Scientist: The target is primosomal replication protein N from Taylorella, with this sequence: MNIVRLDGVIVEASEIRYSPAQVPILDLILEHSSELDLKHSKRKLNFKIMAQASNSLAEEISKITIGTKLEVTGFLSETRKNSSKLRLLIQSFKKI

The starting minibinder is: QFSPAVRRAQRETFRLFRRFARFARRFGRRLRPPVLAPPPIRDPDGNFYVYLYFRFEDGDGDNGLPYAFRVRVPPQ

Predicted complex (target, then binder):
């Protein structure tokens, strides 16, 4: 099972590039902020994550204004072979 | 020699490459120098595009085939 649902603000996006198979690809940086109520404490979370969209999602997201908050669903993948750096591969999104 | 519209599209592809190169460095990725594909190429959609090809410096991701930026050349 590798499913992630996350809300985040688009803080940066690449231009669309094309893979050798002519698939449009967009990279973006999402910033997540939340506060978790843990037993006996509260923990604030703030972090940035690299995300990637392809095909129609890349084209749709490319038209969204930086600063827009999205709810994304997708899965984690390594950014390159044998790397612990991860990216979120977006499968669906909605503006929130 | 290329028309002004083609030259503007060429410059735009290099601008896109430079912006992506800056973006990629945030994640520790560097790009090799790009290669411009003159002349413009007609895609199946009927439009002409200038293509700029590039690879990641570390060679990871596409079995040696390049990624591309493309910019539409508007009609005259």
């Amino acid at each position: 099972m590798n499913i992630v649902r996350l809300d985040g603000v688009i803080v940066e996006a690449s231009e669309i590039r094309y893979s050798p198979a002519q698939v449009p690809i967009l990279d973006l940086i999402l910033e997540h902020s939340s506060e978790l109520d843990l037993k006996h404490s509260k923990r604030k979370l703030n972090f940035k994550i690299m995300a990637q969209a392809s095909n129609s999602l890349a084209e749709e997201i490319s038209k969204i204004t930086i600063g827009t908050k999205l709810e994304v669903t997708g899965f984690l993948s390594e950014t390159r072979k044998n790397s612990s750096k991860l990216r979120l591969l977006i499968q669906s999104f909605k503006k929130i | 020699q290329f028309s002004p519209a083609v030259r503007r599209a060429q410059r735009e592809t290099f601008r896109l490459f430079r912006r992506f190169a800056r973006f990629a460095r945030r994640f520790g990725r560097r790009l090799r120098p790009p290669v411009l594909a003159p002349p413009p190429i007609r895609d199946p959609d009927g439009n002409f595009y200038v293509y700029l090809y590039f690879r990641f410096e570390d060679g990871d991701g596409d079995n040696g085939l390049p990624y591309a930026f493309r910019v539409r050349v508007p009609p005259q």

All structures and binding effects here are computed predictions, with nothing measured.

The first round is L16→R/Y51→N/D60→F/R70→E. How does it fare?

Colleague: It is expected to be a weaker binder, so the starting design remains the parent sequence. On the binder's helix, R16 adds a salt bridge to the target's E15, while N51, on the second strand, makes no lasting contact. In a loop, F60 lies along the target's E78 to K81 but lacks the aspartate's hydrogen bond to the K81 backbone. E70, on the third strand, loses arginine's hydrogen bond to the target's Y18, and binder D58 loses its salt bridge with target R80. These polar losses may outweigh the gains, though no single mutation can be blamed.

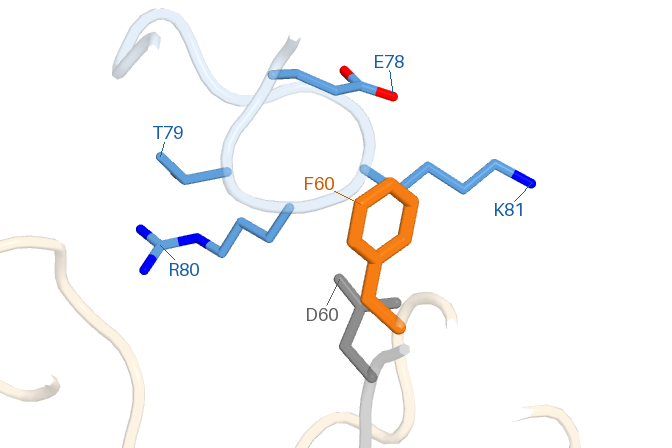
D60→F beside target E78, T79, R80 and K81, with the old side chain in gray, the new one in orange and target residues in blue. Only one of the repeated predictions is pictured each time, with dashes for its possible hydrogen bonds; the text goes by what most predictions agree on, which may be fewer bonds.

Scientist: What about F23→N, on the helix?

Colleague: The prediction is a weaker binder, and it is dropped. The phenylalanine covers the target's E12 to S14 and D27 to I29. Asparagine touches S14 and hydrogen-bonds to the target's E15 backbone, and the binder shifts position. A small polar side chain probably cannot replace a ring spanning both stretches.

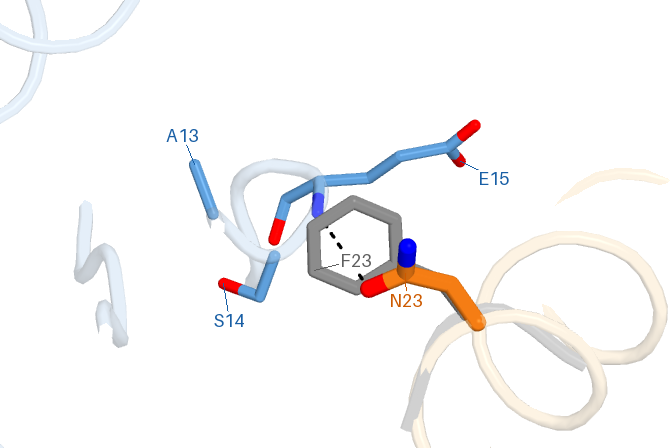
F23→N near target A13, S14 and E15, with the old binder laid onto the new pose.

Scientist: And D43→F, on the first strand?

Colleague: Predicted binding is about the same, so the parent sequence stands. The aspartate has no regular partner, and phenylalanine only grazes the target's Q22. Binder Y51 gains a hydrogen bond to that glutamine, apparently without much benefit.

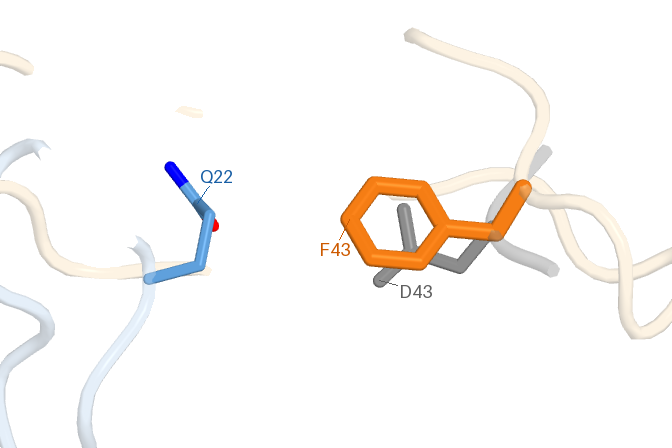
D43→F with target Q22.

Scientist: What happens with R19→V/F20→I/F23→Y/F69→D?

Colleague: We should expect a far weaker binder, with no reliably placed complex, so it is discarded. In the parent sequence's helix, R19 pairs with the target's E15, F20 rests against its S14 and R17, and F23 covers the patch just described. F69, on the third strand, lies over the target's E15 to R17. Losing a salt bridge and altering these rings together may remove too much support.

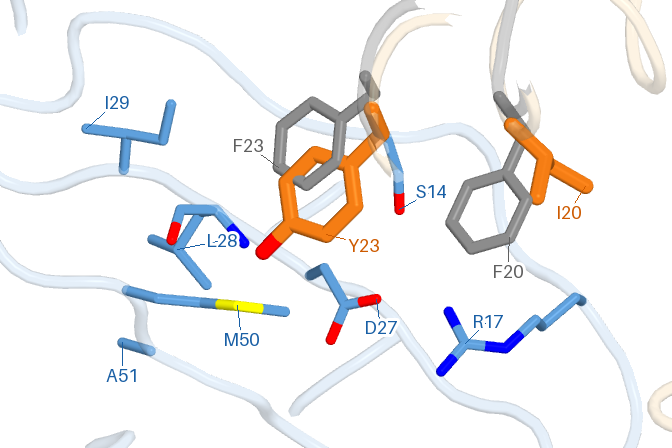
F23→Y and F20→I laid onto the earlier design's pose, near target S14, R17, D27, I29 and M50.

Scientist: How about F27→Q, further along the helix?

Colleague: This is expected to be a stronger binder, and it becomes the parent sequence. Glutamine keeps the ring's contacts with the target's I29 and M50. Elsewhere, binder F54 meets target R17, while binder F23 leaves target L28. A flexible side chain with a polar tip may let the binder settle better, but the contacts do not fully explain the gain.

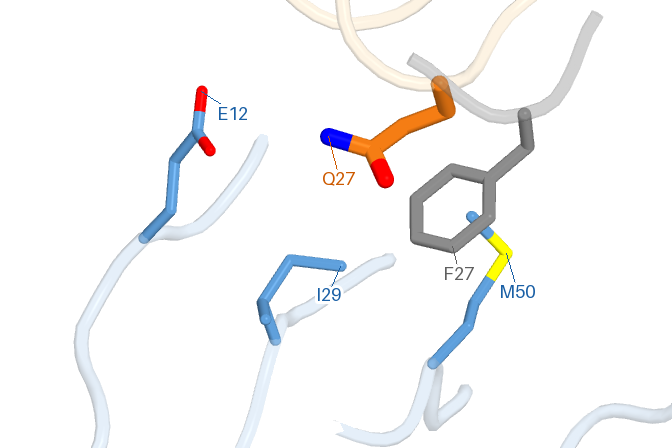
F27→Q among target E12, I29 and M50.

Scientist: Next is F23→N/R26→S/L65→F/F69→E.

Colleague: A much weaker binder is expected, with no dependable binding arrangement, and it is set aside. The mutations remove the rings at 23 and 69 and helix residue R26's salt bridge with the target's E12. They also enlarge the loop leucine resting on the target's P20. F23→N is already unfavorable alone, and a glutamate at 69 might be repelled by the target's E15.

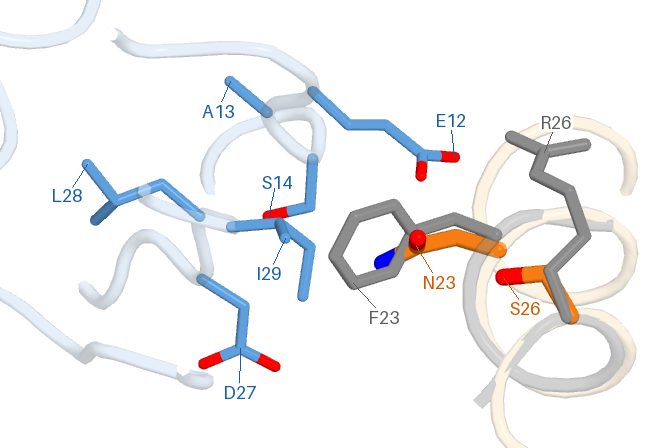
F23→N and R26→S laid onto the earlier design's pose, near target E12, S14, D27 and I29.

Scientist: What does F48→D do, on the second strand?

Colleague: It leaves predicted binding essentially unchanged and is not kept. Neither side chain engages the target, which probably explains why such a large chemical change matters so little.

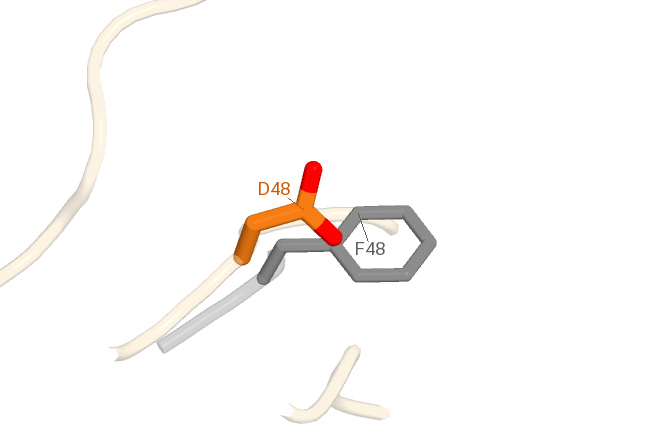
F48→D, with no target residue close enough to draw.

Scientist: And F23→Y by itself?

Colleague: Tyrosine is expected to make a weaker binder, so phenylalanine stays. The new ring still touches the target's E12, S14 and D27 and gains a hydrogen bond to its L28 backbone, but loses A13 and I29. Accommodating the hydroxyl may pull the ring off those nonpolar residues. As with asparagine, a new hydrogen bond does not seem to repay lost packing.

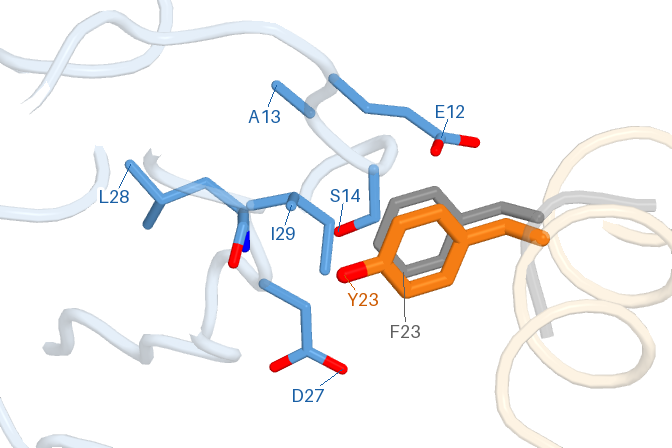
F23→Y among target E12, A13, S14, D27, L28 and I29.

Scientist: What about G61→D, in a loop?

Colleague: The variant is expected to bind about as well as the parent sequence, which is retained. Glycine makes no lasting contact, whereas aspartate forms a salt bridge with the target's R87. Water competes for exposed charges, which may be why the pair adds so little.

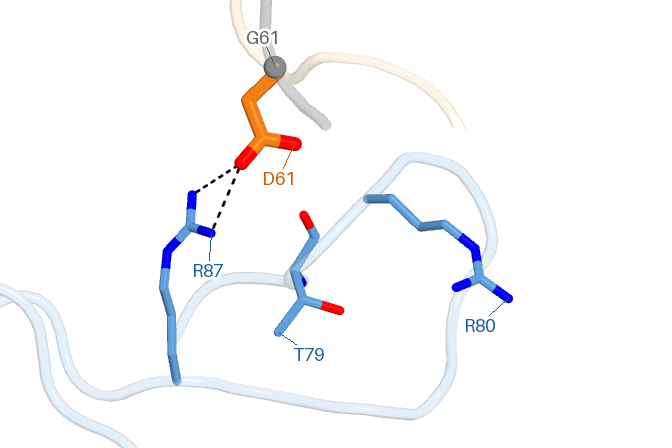
G61→D near target T79, R80 and R87.

Scientist: How does P39→A/D43→F/R55→L/D62→P fare?

Colleague: It is expected to be a stronger binder, and all four mutations enter the parent sequence. Loop positions 39 and 55 stay off the target before and after. F43 skims the target's Q22, and binder Y51 now rests against that residue. In the loop, D62 only brushes the target's P20, whereas P62 sits against it. Proline offers a nonpolar ring and may stiffen the loop, but this round cannot apportion the credit.

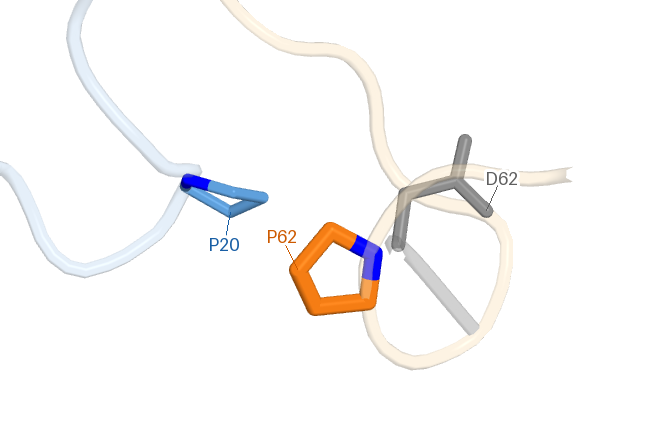
D62→P beside target P20.

Scientist: Then F43→S/N63→D/P66→A/A68→V?

Colleague: That yields what should be a far weaker binder in the predictions, and it is rejected. S43 loses the light touch on the target's Q22, and loop position 63 remains out of contact. A66, like proline, grazes the target's S19 and P20, while V68 preserves the third strand's backbone hydrogen bond with its Y18. Binder Q27 gains a backbone hydrogen bond with target K85, but Y51 loses its hydrogen bond to target Q22, and P62 leaves target P20. A change in loop shape could be responsible, though the contacts hardly explain so large a drop.

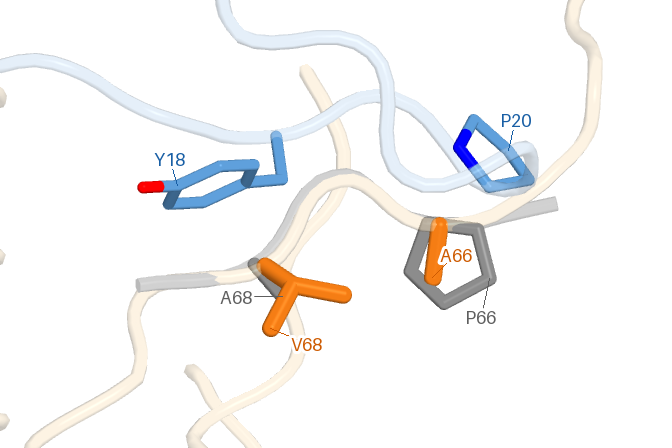
A68→V and P66→A near target Y18 and P20.

Scientist: What does the reversal F43→D do?

Colleague: Little change in binding is predicted, and F43 stays. Aspartate gives up the faint contact with the target's Q22, and binder Y51 no longer lies against it. This suggests that the earlier gain from four mutations owes little to F43.

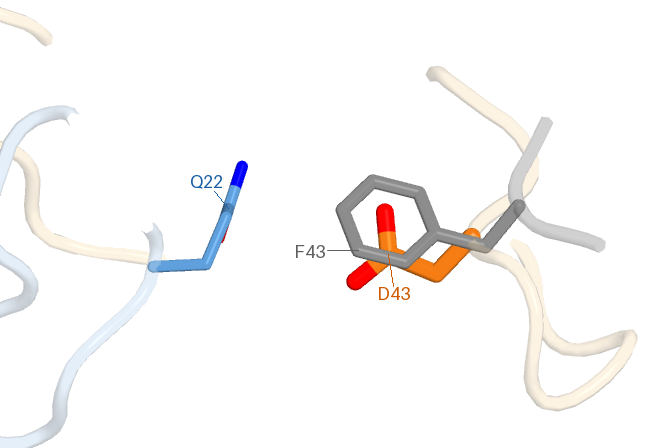
F43→D with target Q22.

Scientist: And Y53→F, on the second strand?

Colleague: Expect a comparable binder from the prediction, so the tyrosine is kept. Neither ring has a steady partner on the target, and removing the hydroxyl costs no interface bond.

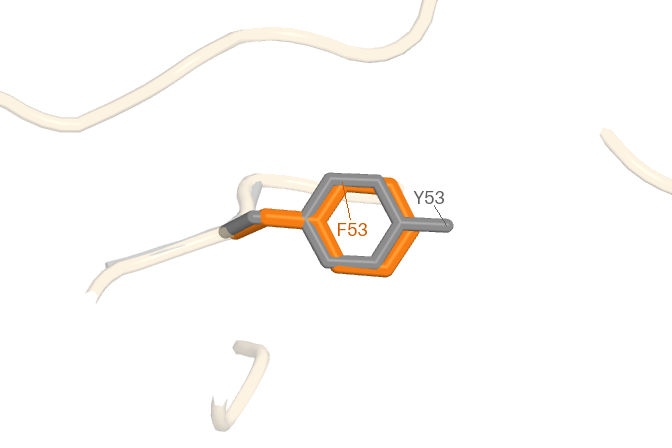
Y53→F, with no target residue near enough to show.

Scientist: What about F23→L/F43→W/Y51→K/Y67→F?

Colleague: It is expected to be a far weaker binder and is not carried forward. The binder docks differently, with L23 leaving the phenylalanine's patch and just grazing the target's K63. W43 moves onto the target's I29 and M50, and K51 trades its Q22 for a salt bridge with its E12. On the third strand, Y67 lies against the target's R17, S19 and I25, but F67 ends up at its V11, I66 and G67. These new contacts probably reflect loss of the original fit, for which no one mutation is singled out.

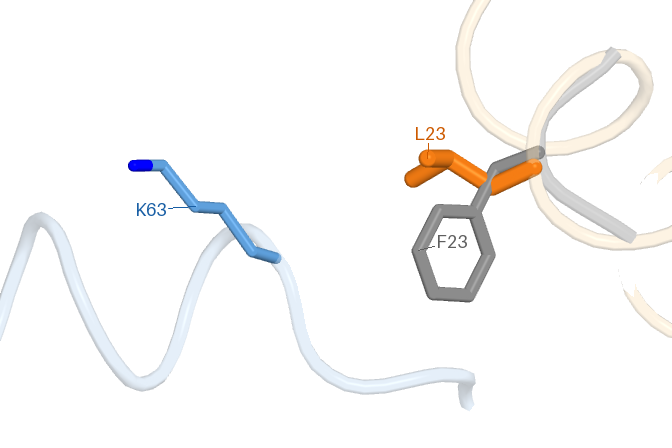
F23→L near target K63, with the old binder laid onto the new pose.

Scientist: How about F23→D/R29→H/L65→D/P66→K?

Colleague: A much weaker binder is the expectation, with no trustworthy placement on the target, so the parent sequence holds. Replacing loop residue R29 could ease repulsion from the target's R80 and R87. However, aspartate at 23 would face the target's acidic E12 and D27, and positions 65 and 66 become charged beside its nonpolar P20. Any relief is presumably overwhelmed.

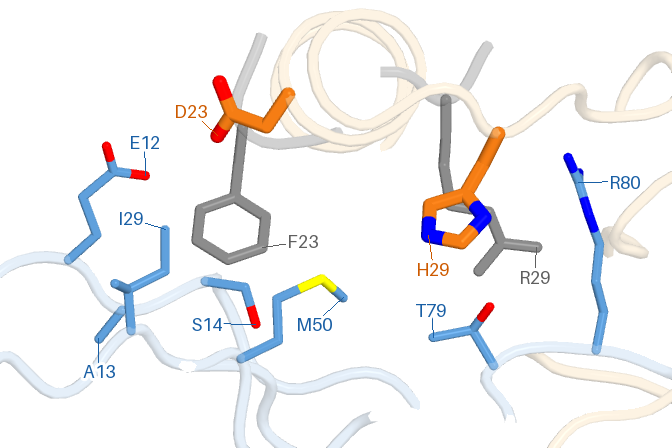
F23→D and R29→H near target E12, S14, I29, M50 and R80.

Scientist: And A21→R, on the helix?

Colleague: Predicted binding hardly moves, and alanine stays. Neither residue makes a lasting contact with the target, so the added charge appears to have no partner there.

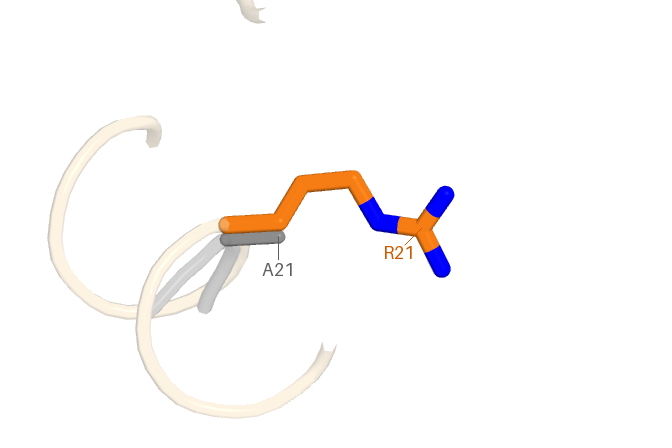
A21→R, with no target residue within drawing range.

Scientist: Which design is best overall?

Colleague: The one carrying F27→Q/P39→A/D43→F/R55→L/D62→P. It is expected to be a far stronger binder than the starting design, and its interface is predicted with confidence. Its sequence is: QFSPAVRRAQRETFRLFRRFARFARRQGRRLRPPVLAPAPIRFPDGNFYVYLYFLFEDGDGPNGLPYAFRVRVPPQ

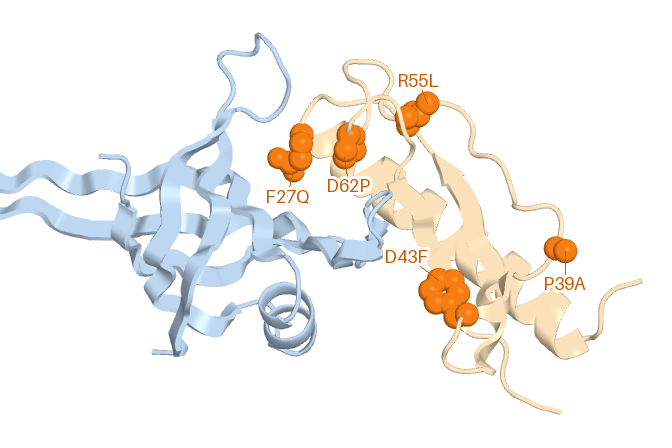
The whole final complex, with the target in pale blue, the binder in pale orange and side chains that differ from the start as orange spheres.

Scientist: What does this target want from a binder?

Colleague: The predictions favor a helix and a strand lying along the target's E12 to P20 stretch. The clearest preference is phenylalanine at binder position 23, where both asparagine and tyrosine weaken predicted binding. At 27, glutamine is favored over phenylalanine against the target's I29 and M50.

The best model also places the binder's aromatic F20, F54, Y67 and F69 around the target's R17, and bonds A68's backbone to target Y18. Nonpolar P62 and L65 meet target P20, while Y51 and R70 hydrogen-bond to target Q22. Binder R19, R26 and D58 supply opposite charges for the target's E15, E12 and R80, respectively. None of these positions is mutated alone, so their individual importance is less certain.

The predictions argue against trading the packing at 23 for a hydrogen bond. They also disfavor the combinations that put acids at 23, 65 or 69, or that rework positions 63, 66 and 68 together. An extra salt bridge from 61 offers little, as do the single mutations at 21, 43, 48 and 53, which have little or no contact with the target.